# Side-chain swaps in a minibinder against Ribonuclease 3

Target, Ribonuclease 3: MKEEEKLTEFQKLIDYKFNNEALLAQALYTAKYGNFNNQRKHCKEFSTIGDIVLKLILALKEYDDGIRTPEGITVSKQMLESNETFKKIALTEFSLDKYVTSMNDEDLVESIILADIFEAIAGAMFLDSNRDYLTVQEKIVNKFYDKYKSEFYK

Starting binder: NEEERKFISEIFDDIEALIRAMAKDGNPDAERFMKKLEEIRELNKNGSADVLPLLVRLFMAMIESMAEQQ

Predicted starting complex, target first:
């Protein structure tokens, strides 16, 4: 699948049309791919911002869900502290392995790369939406939060 | 709430790490943001306020500052 087709299909999947598609393309580049291709900018530029954005959104949702009661205080630590959880969400809810631009020798499934890419997409959308974390909440977090919250409270 | 304190502490650590990266890149606002983060941390320790809205505002100011550095 050509890069333009990947970007178009992914934007349809997440129901968000980037104002600057170059941000989405960059978020989908692995560090290894970017380095091999003349030091092209890649997902790592956005992943730190995206990690913070996702954590703040999750904190606000837990706060709004009444996390202040002793029995219902915690969304699972797994959801909030695990690269494996973000990797699982990336694969099952967003099919990210189909859209990542990587080198042929990269194993997306057996590494933390998809978690980094997931964070990078959140960071890129935050920047593209003129720093609107509510857009990231609607288009990314709300797609998985209710499903994964109920699994962690079993 | 120990779990809330732990989760909030991780947000503080992540924001601090971002501020330190901004300082390394020469951002002129990094020192001011660190001072603000420490003020919020003290409010959190004393139980004086709900710090989540303050952390969101600080983070938004940091992002705006980084955009101006381009």
């Amino acid at each position: 699948m050509k890069e333009e087709e990947k970007l178009t299909e992914f934007q349809k999947l997440i129901d968000y049309k980037f104002n600057n598609e170059a941000l989405l393309a960059q978020a989908l580049y692995t560090a290894k791919y970017g380095n091999f291709n003349n030091q092209r900018k890649h997902c790592k530029e956005f992943s730190t911002i995206g990690d913070i954005v996702l954590k703040l959104i999750l904190a606000l949702k837990e706060y709004d869900d009444g996390i202040r009661t002793p029995e219902g205080i915690t969304v699972s630590k797994q959801m909030l502290e695990s690269n494996e959880t973000f990797k699982k969400i990336a694969l099952t809810e967003f099919s990210l392995d189909k859209y990542v631009t990587s080198m042929n020798d990269e194993d997306l499934v057996e590494s933390i790369i998809l978690a980094d890419i997931f964070e990078a997409i959140a960071g890129a959308m935050f920047l593209d939406s003129n720093r609107d974390y509510l857009t990231v909440q609607e288009k990314i977090v709300n797609k998985f939060y209710d499903k994964y919250k109920s699994e962690f409270y079993k | 709430n120990e779990e809330e304190r732990k989760f909030i502490s991780e947000i503080f650590d992540d924001i601090e790490a971002l501020i330190r990266a901004m300082a390394k890149d020469g951002n002129p606002d990094a020192e001011r943001f660190m001072k603000k983060l420490e003020e919020i941390r003290e409010l959190n320790k004393n139980g004086s306020a709900d710090v989540l809205p303050l952390l969101v505002r600080l983070f938004m100011a940091m992002i705006e500052s980084m955009a101006e550095q381009q």

All structures and effects on binding described here are computed predictions, not measurements.

## Design 1: serine in place of Asp14

With serine in place of Asp14, the binder is likely poorer than the starting design. Asp14, on the binder's first helix, forms a salt bridge with the target's Lys55 and packs on Ile52, but also lies near the like-charged Asp51. Serine removes both the attraction and the repulsion. The variant has no reliable pose to show why this trade fares badly here, and the starting design remains the current lead.

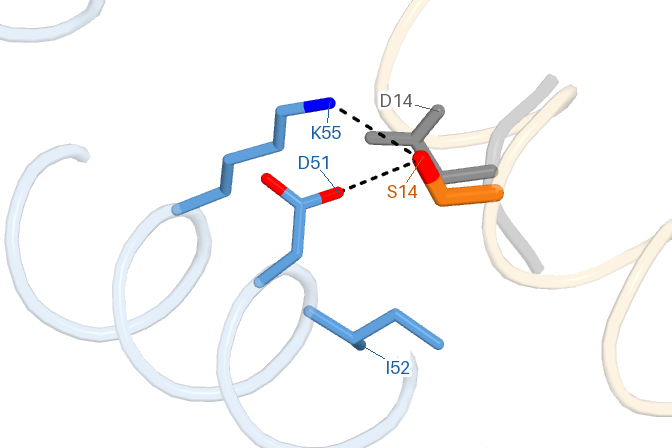
Serine in place of Asp14 beside target Asp51, Ile52 and Lys55, with the old side chain gray, the new one orange and the target's residues blue. Dashes in these pictures mark polar contacts in a single prediction; only those that persist from model to model count as bonds in the text.

## Design 2: serine in place of Glu4, glycine in place of Asp14

Per the model, serine in place of Glu4 with glycine in place of Asp14 probably impairs recognition of the target. Glu4 rests against Ile73 in a target loop. Both swaps shorten side chains that touch the target, and glycine tends to loosen a helix. Either could matter, and the binder's placement is too uncertain to tell.

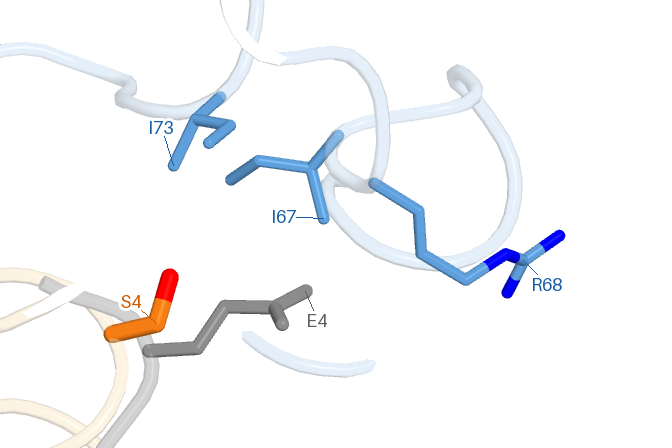
Serine in place of Glu4, overlaid on the earlier pose, with target Ile67, Arg68 and Ile73.

## Design 3: lysine in place of Asn1, threonine in place of Ile11

Introducing lysine in place of Asn1 and threonine in place of Ile11 lowers predicted affinity. Asn1 only grazes the target's Arg68 and Ile73, whereas Ile11 packs on its Leu56. Smaller, more polar threonine may suit that leucine less well, but the swaps are not separated and no dependable pose emerges.

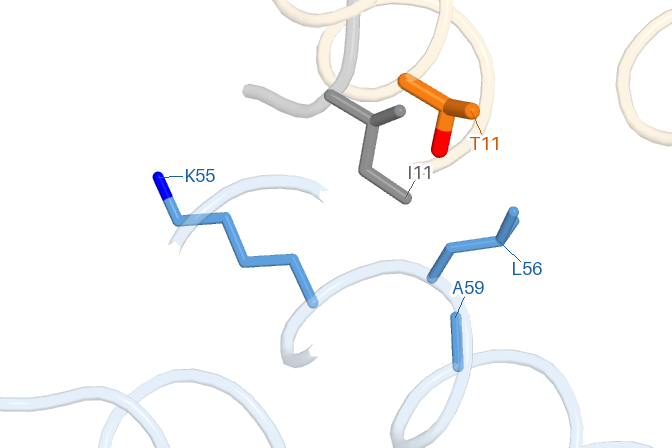
Threonine in place of Ile11, with target Lys55, Leu56 and Ala59.

## Design 4: proline in place of Glu64

Proline in place of Glu64 likely makes a poorer binder than the current lead. Glu64, on the binder's third helix, makes only glancing contact with the target's Arg131. The new complex is uncertain, but proline lacks a backbone NH and may distort the helix beside the binder's interface residue Ile63.

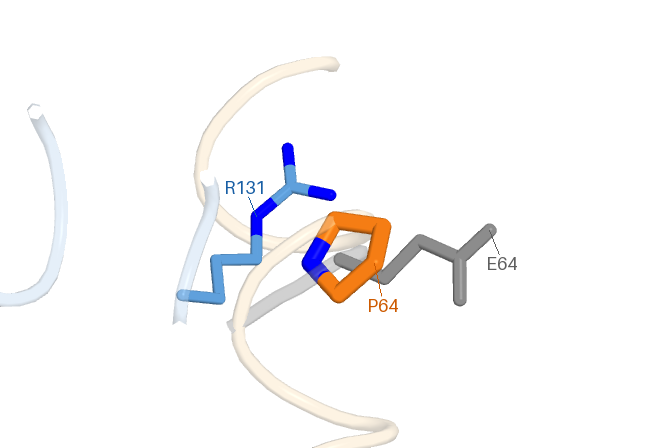
Proline in place of Glu64, overlaid on the earlier pose, with target Arg131.

## Design 5: glutamine in place of Lys6

The model suggests that glutamine in place of Lys6 enhances recognition. The binder's Lys6 packs against the target's Lys77, bringing positive charges together. Neutral glutamine keeps the packing without the repulsion, which plausibly explains the gain. This design becomes the current lead.

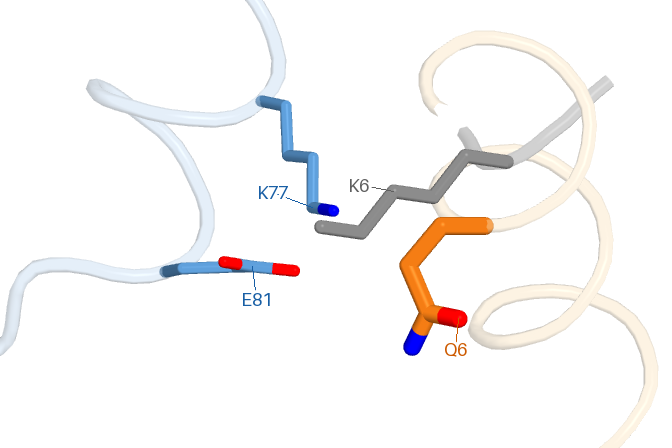
Glutamine in place of Lys6, with target Lys77 and Glu81.

## Design 6: alanine in place of Met60

Introducing alanine in place of Met60 sharply lowers predicted affinity. Met60 reaches from the third helix to the target's Phe126 and Arg131. The variant cannot be placed with confidence, but alanine is presumably too short to cover the aromatic ring as methionine does.

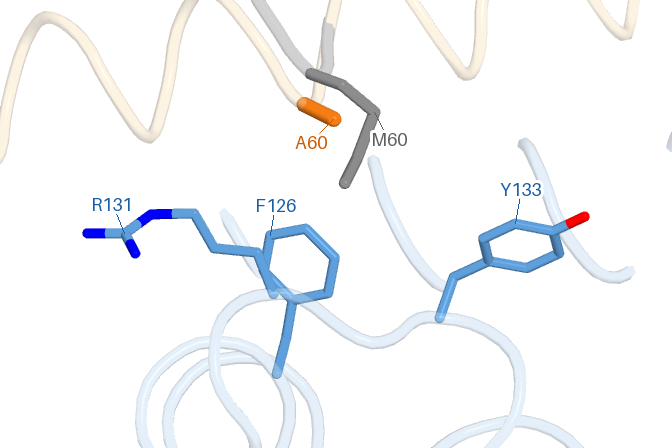
Alanine in place of Met60, with target Phe126, Arg131 and Tyr133.

## Design 7: leucine in place of Ile63, glutamate in place of Ala67

With leucine in place of Ile63 and glutamate in place of Ala67, the binder is likely far poorer than the current lead. Ile63 nestles against the target's Ile49, Phe126 and Arg131, while Ala67 just brushes Arg131. Leucine branches differently, and glutamate adds charge at the rim. No reliable pose results, and this pair alone cannot show which is responsible.

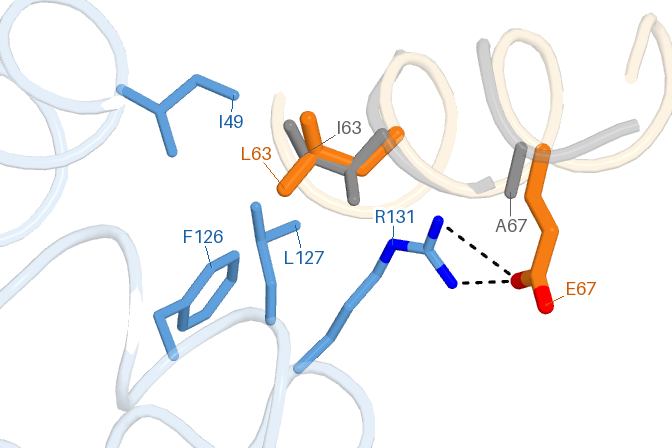
Leucine in place of Ile63 and glutamate in place of Ala67, with target Ile49, Phe126, Leu127 and Arg131.

## Design 8: aspartate in place of Glu4, arginine in place of Ile15

Per the model, aspartate in place of Glu4 with arginine in place of Ile15 probably impairs recognition severely. Aspartate has less reach toward the target's Ile73, and arginine puts a charge where Ile15 lightly touches the target's nonpolar Ile52. Either may contribute, as the model finds no convincing arrangement for the complex.

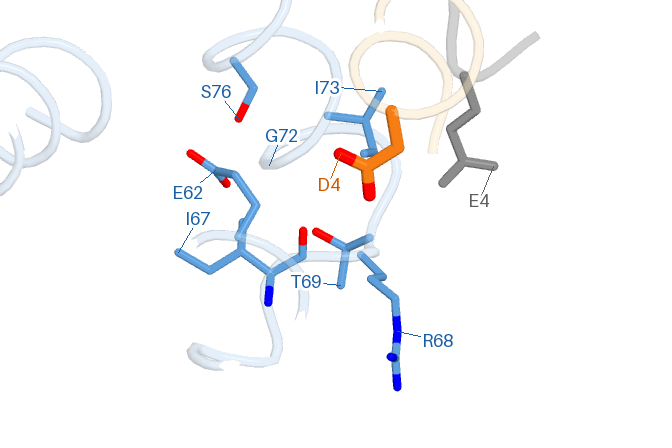
Aspartate in place of Glu4, overlaid on the earlier pose, with target Glu62, Ile67, Arg68, Thr69, Gly72, Ile73 and Ser76.

## Design 9: serine in place of Leu52, aspartate in place of Glu64

Introducing serine in place of Leu52 and aspartate in place of Glu64 greatly lowers predicted affinity. The binder's Leu52 lies against the target's Ala59, Leu60 and Tyr63, a hydrophobic surface that serine would cover poorly. Glu64 hardly meets the target's Arg131, and aspartate is shorter and less suited to helices. The pose is unresolved, and neither swap is tested alone.

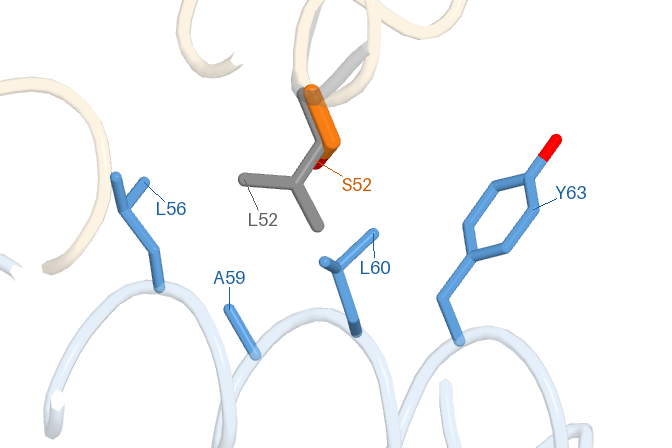
Serine in place of Leu52, overlaid on the earlier pose, with target Leu56, Ala59, Leu60 and Tyr63.

## Design 10: alanine in place of Glu3, tryptophan in place of Glu4

Alanine in place of Glu3 with tryptophan in place of Glu4 likely makes a far better binder than the current lead. Position 3 trades a hydrogen bond to the target's Thr74 for packing on Lys77. Where Glu4 packs only on the target's Ile73, tryptophan spans Ala59, Tyr63, Ile73 and Val75. Its broad ring plausibly suits this mostly nonpolar patch between helix and loop, although the gain belongs to the pair.

Elsewhere, the binder's Phe7 gains contact with target Lys55 and loses Lys77. The target's Tyr63 loses its hydrogen bond to binder Asp50 but gains packing from binder Ala49. Both swaps are carried forward.

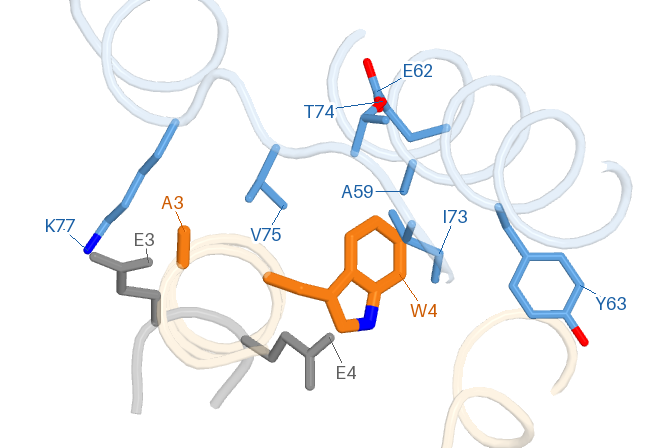
Tryptophan in place of Glu4 and alanine in place of Glu3, with target Ala59, Glu62, Tyr63, Ile73, Thr74, Val75 and Lys77.

## Design 11: serine in place of Asp14, leucine in place of Ile63

The model suggests that serine in place of Asp14 with leucine in place of Ile63 strongly impairs recognition. The first swap removes the charge near the target's Asp51 and Lys55, and the second reshapes the side chain facing its Ile49, Phe126 and Arg131. With no trustworthy pose, the contacts cannot apportion the loss.

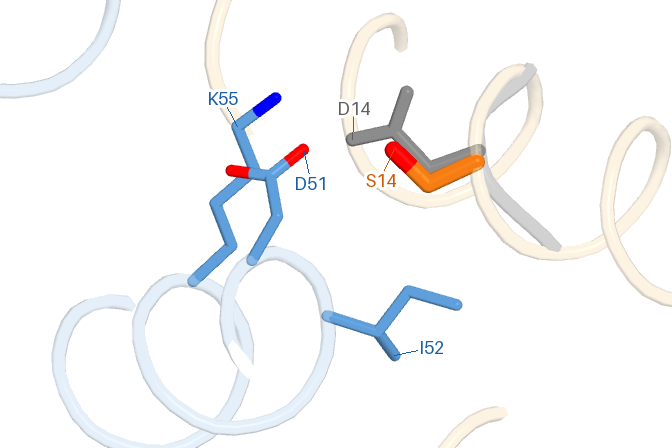
Serine in place of Asp14, overlaid on the earlier pose, with target Asp51, Ile52 and Lys55.

## Design 12: tyrosine in place of Phe59

Introducing tyrosine in place of Phe59 lowers predicted affinity steeply. The binder's Phe59 sits among the target's Ile52, Val53, Leu56 and Phe126. The variant's position is uncertain, but the added hydroxyl probably finds neither room nor a hydrogen-bond partner in this hydrophobic pocket.

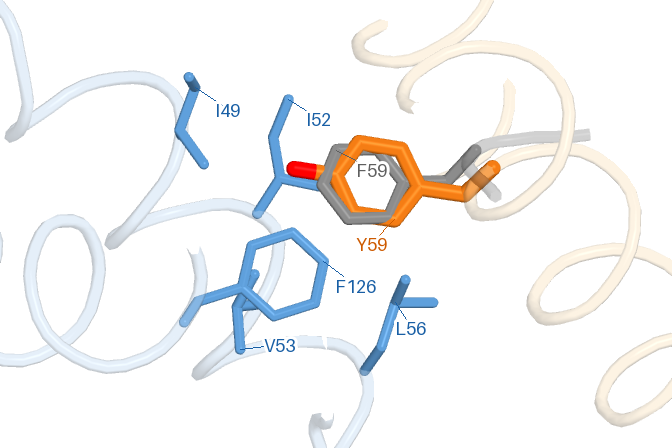
Tyrosine in place of Phe59, with target Ile49, Ile52, Val53, Leu56 and Phe126.

## Design 13: serine in place of Asp14

With serine in place of Asp14, the binder is likely better than the current lead. Serine gives up the salt bridge with the target's Lys55, but hydrogen-bonds to both Lys55 and Asp51 with no like-charge repulsion. The binder's Asp50 also regains its hydrogen bond to target Tyr63, while binder Ala49 loses contact there.

The same swap is unfavorable in design 1. Perhaps the intervening swaps at positions 3, 4 and 6 steady the first helix enough for serine to make these bonds. Ser14 is carried forward.

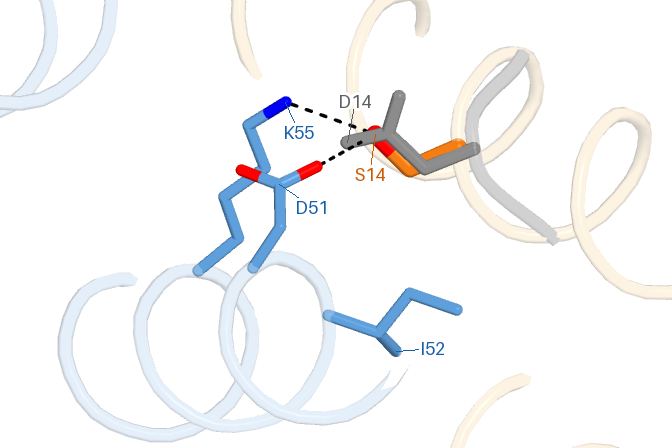
Serine in place of Asp14, with target Asp51, Ile52 and Lys55.

## Design 14: tyrosine in place of Phe59, leucine in place of Ile63

Per the model, tyrosine in place of Phe59 with leucine in place of Ile63 probably impairs recognition greatly. These binder residues sit a helical turn apart, and both originally pack on the target's Phe126. No clear binding mode is found. Tyrosine alone is already costly in design 12, so leucine's share is unknown.

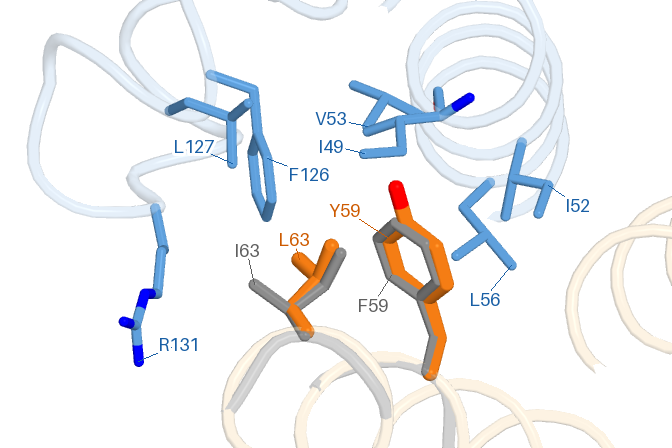
Tyrosine in place of Phe59 and leucine in place of Ile63, overlaid on the earlier pose, with target Ile49, Ile52, Val53, Leu56, Phe126, Leu127 and Arg131.

## Design 15: methionine in place of Phe7 and of Ile15

Introducing methionine in place of both Phe7 and Ile15 raises predicted affinity. Met7 keeps phenylalanine's contacts with the target's Leu58, Ala59 and Leu80 and adds Val75, while Met15 packs on the target's Ile52 as isoleucine does. The binder's Ala3 also gains packing on target Val75, and Trp4 on target Tyr63. Flexible methionine may let the first helix settle more snugly, though neither swap can be credited alone. This design becomes the current lead.

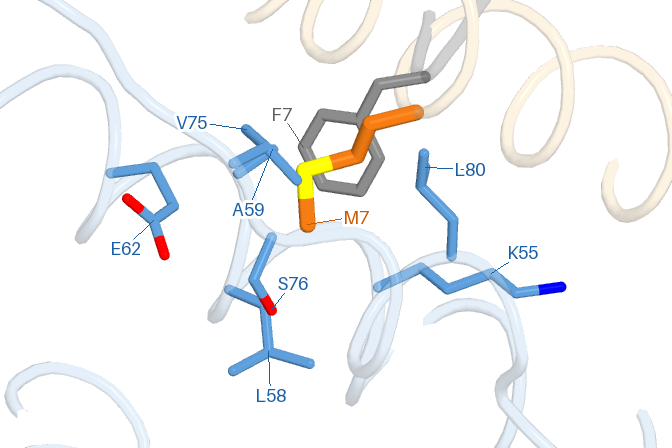
Methionine in place of Phe7, with target Lys55, Leu58, Ala59, Glu62, Val75, Ser76 and Leu80.

## Design 16: alanine in place of Met60

Alanine in place of Met60 likely makes a poorer binder than the current lead. Met60 packs on the target's Phe126, whereas alanine holds no consistent contact, and the binder's Ile63 loses that ring too. The binder's Ala3 and Met7 leave target Val75, while Met7 meets Ser76 and Gln6 packs on and hydrogen-bonds to Lys77. These gains apparently fail to offset the lost hydrophobic packing.

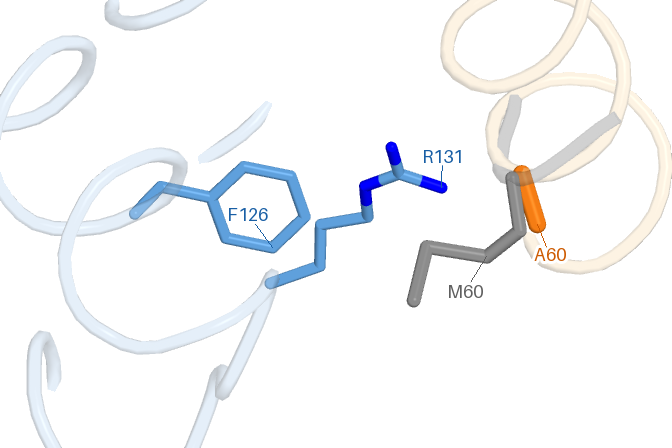
Alanine in place of Met60, with target Phe126 and Arg131.

## Design 17: leucine in place of Ile63

The model suggests that leucine in place of Ile63 severely impairs recognition. Leucine touches the same target residues, Ile49, Phe126 and Arg131, so the local contacts do not explain the drop. Farther off, the binder's Ala3 and Met7 lose target Val75 and Ser14 loses Ile52, while Ala3 gains Ile73 and Gln6 gains Lys77. The altered branching may shift how the whole binder sits, and may also contribute to the losses in designs 7, 11 and 14.

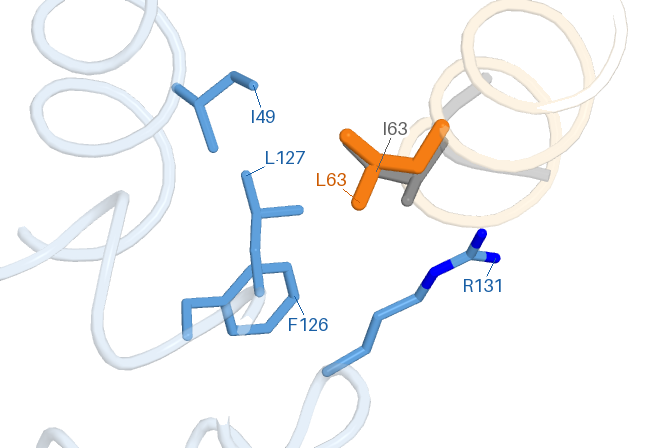
Leucine in place of Ile63, with target Ile49, Phe126, Leu127 and Arg131.

## The final design

Design 15 is the best overall, with a confidently modelled interface and far better predicted binding than the start. It carries the swaps to Ala3, Trp4, Gln6, Met7, Ser14 and Met15.

Final binder: NEAWRQMISEIFDSMEALIRAMAKDGNPDAERFMKKLEEIRELNKNGSADVLPLLVRLFMAMIESMAEQQ

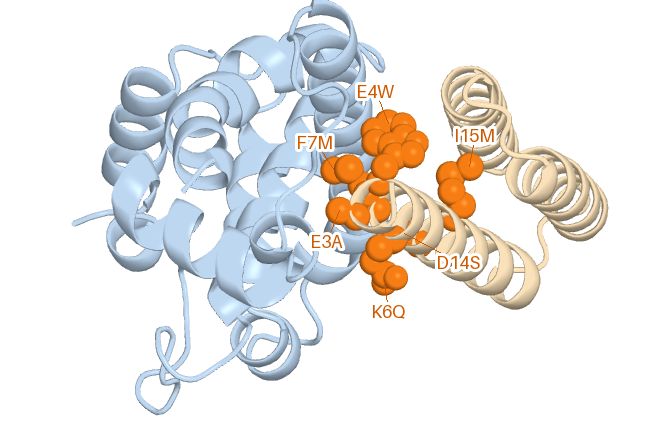
The whole final complex, with the target pale blue, the binder pale orange and side chains that differ from the start as orange spheres.

## What the predictions favor

The predictions favor a largely hydrophobic face built from the binder's first and third helices. On the third, they favor Phe59 in the pocket formed by target Ile52, Val53, Leu56 and Phe126, a long nonpolar Met60 over Phe126, and isoleucine specifically at position 63. The binder's Leu52 and Val56 extend this face over target Leu56, Ala59 and Leu60, and Glu64 forms a salt bridge with target Arg131.

On the first helix, they favor tryptophan at position 4, introduced with Ala3, against target Tyr63, Ile73 and Val75. Nonpolar Met7, Ile11, Met15 and Leu18 continue the packing from target Leu80 across Leu56 to Ile52. Neutral polar side chains suit the charged edges: glutamine at position 6 near target Lys77 and, in the improved background, serine at position 14 between target Asp51 and Lys55.

They disfavor tyrosine at binder position 59, alanine at 60, leucine at 63, proline at 64 and a positive charge at 6. Polar or charged residues at 11, 15 and 52 also look unpromising, although that evidence comes only from paired swaps.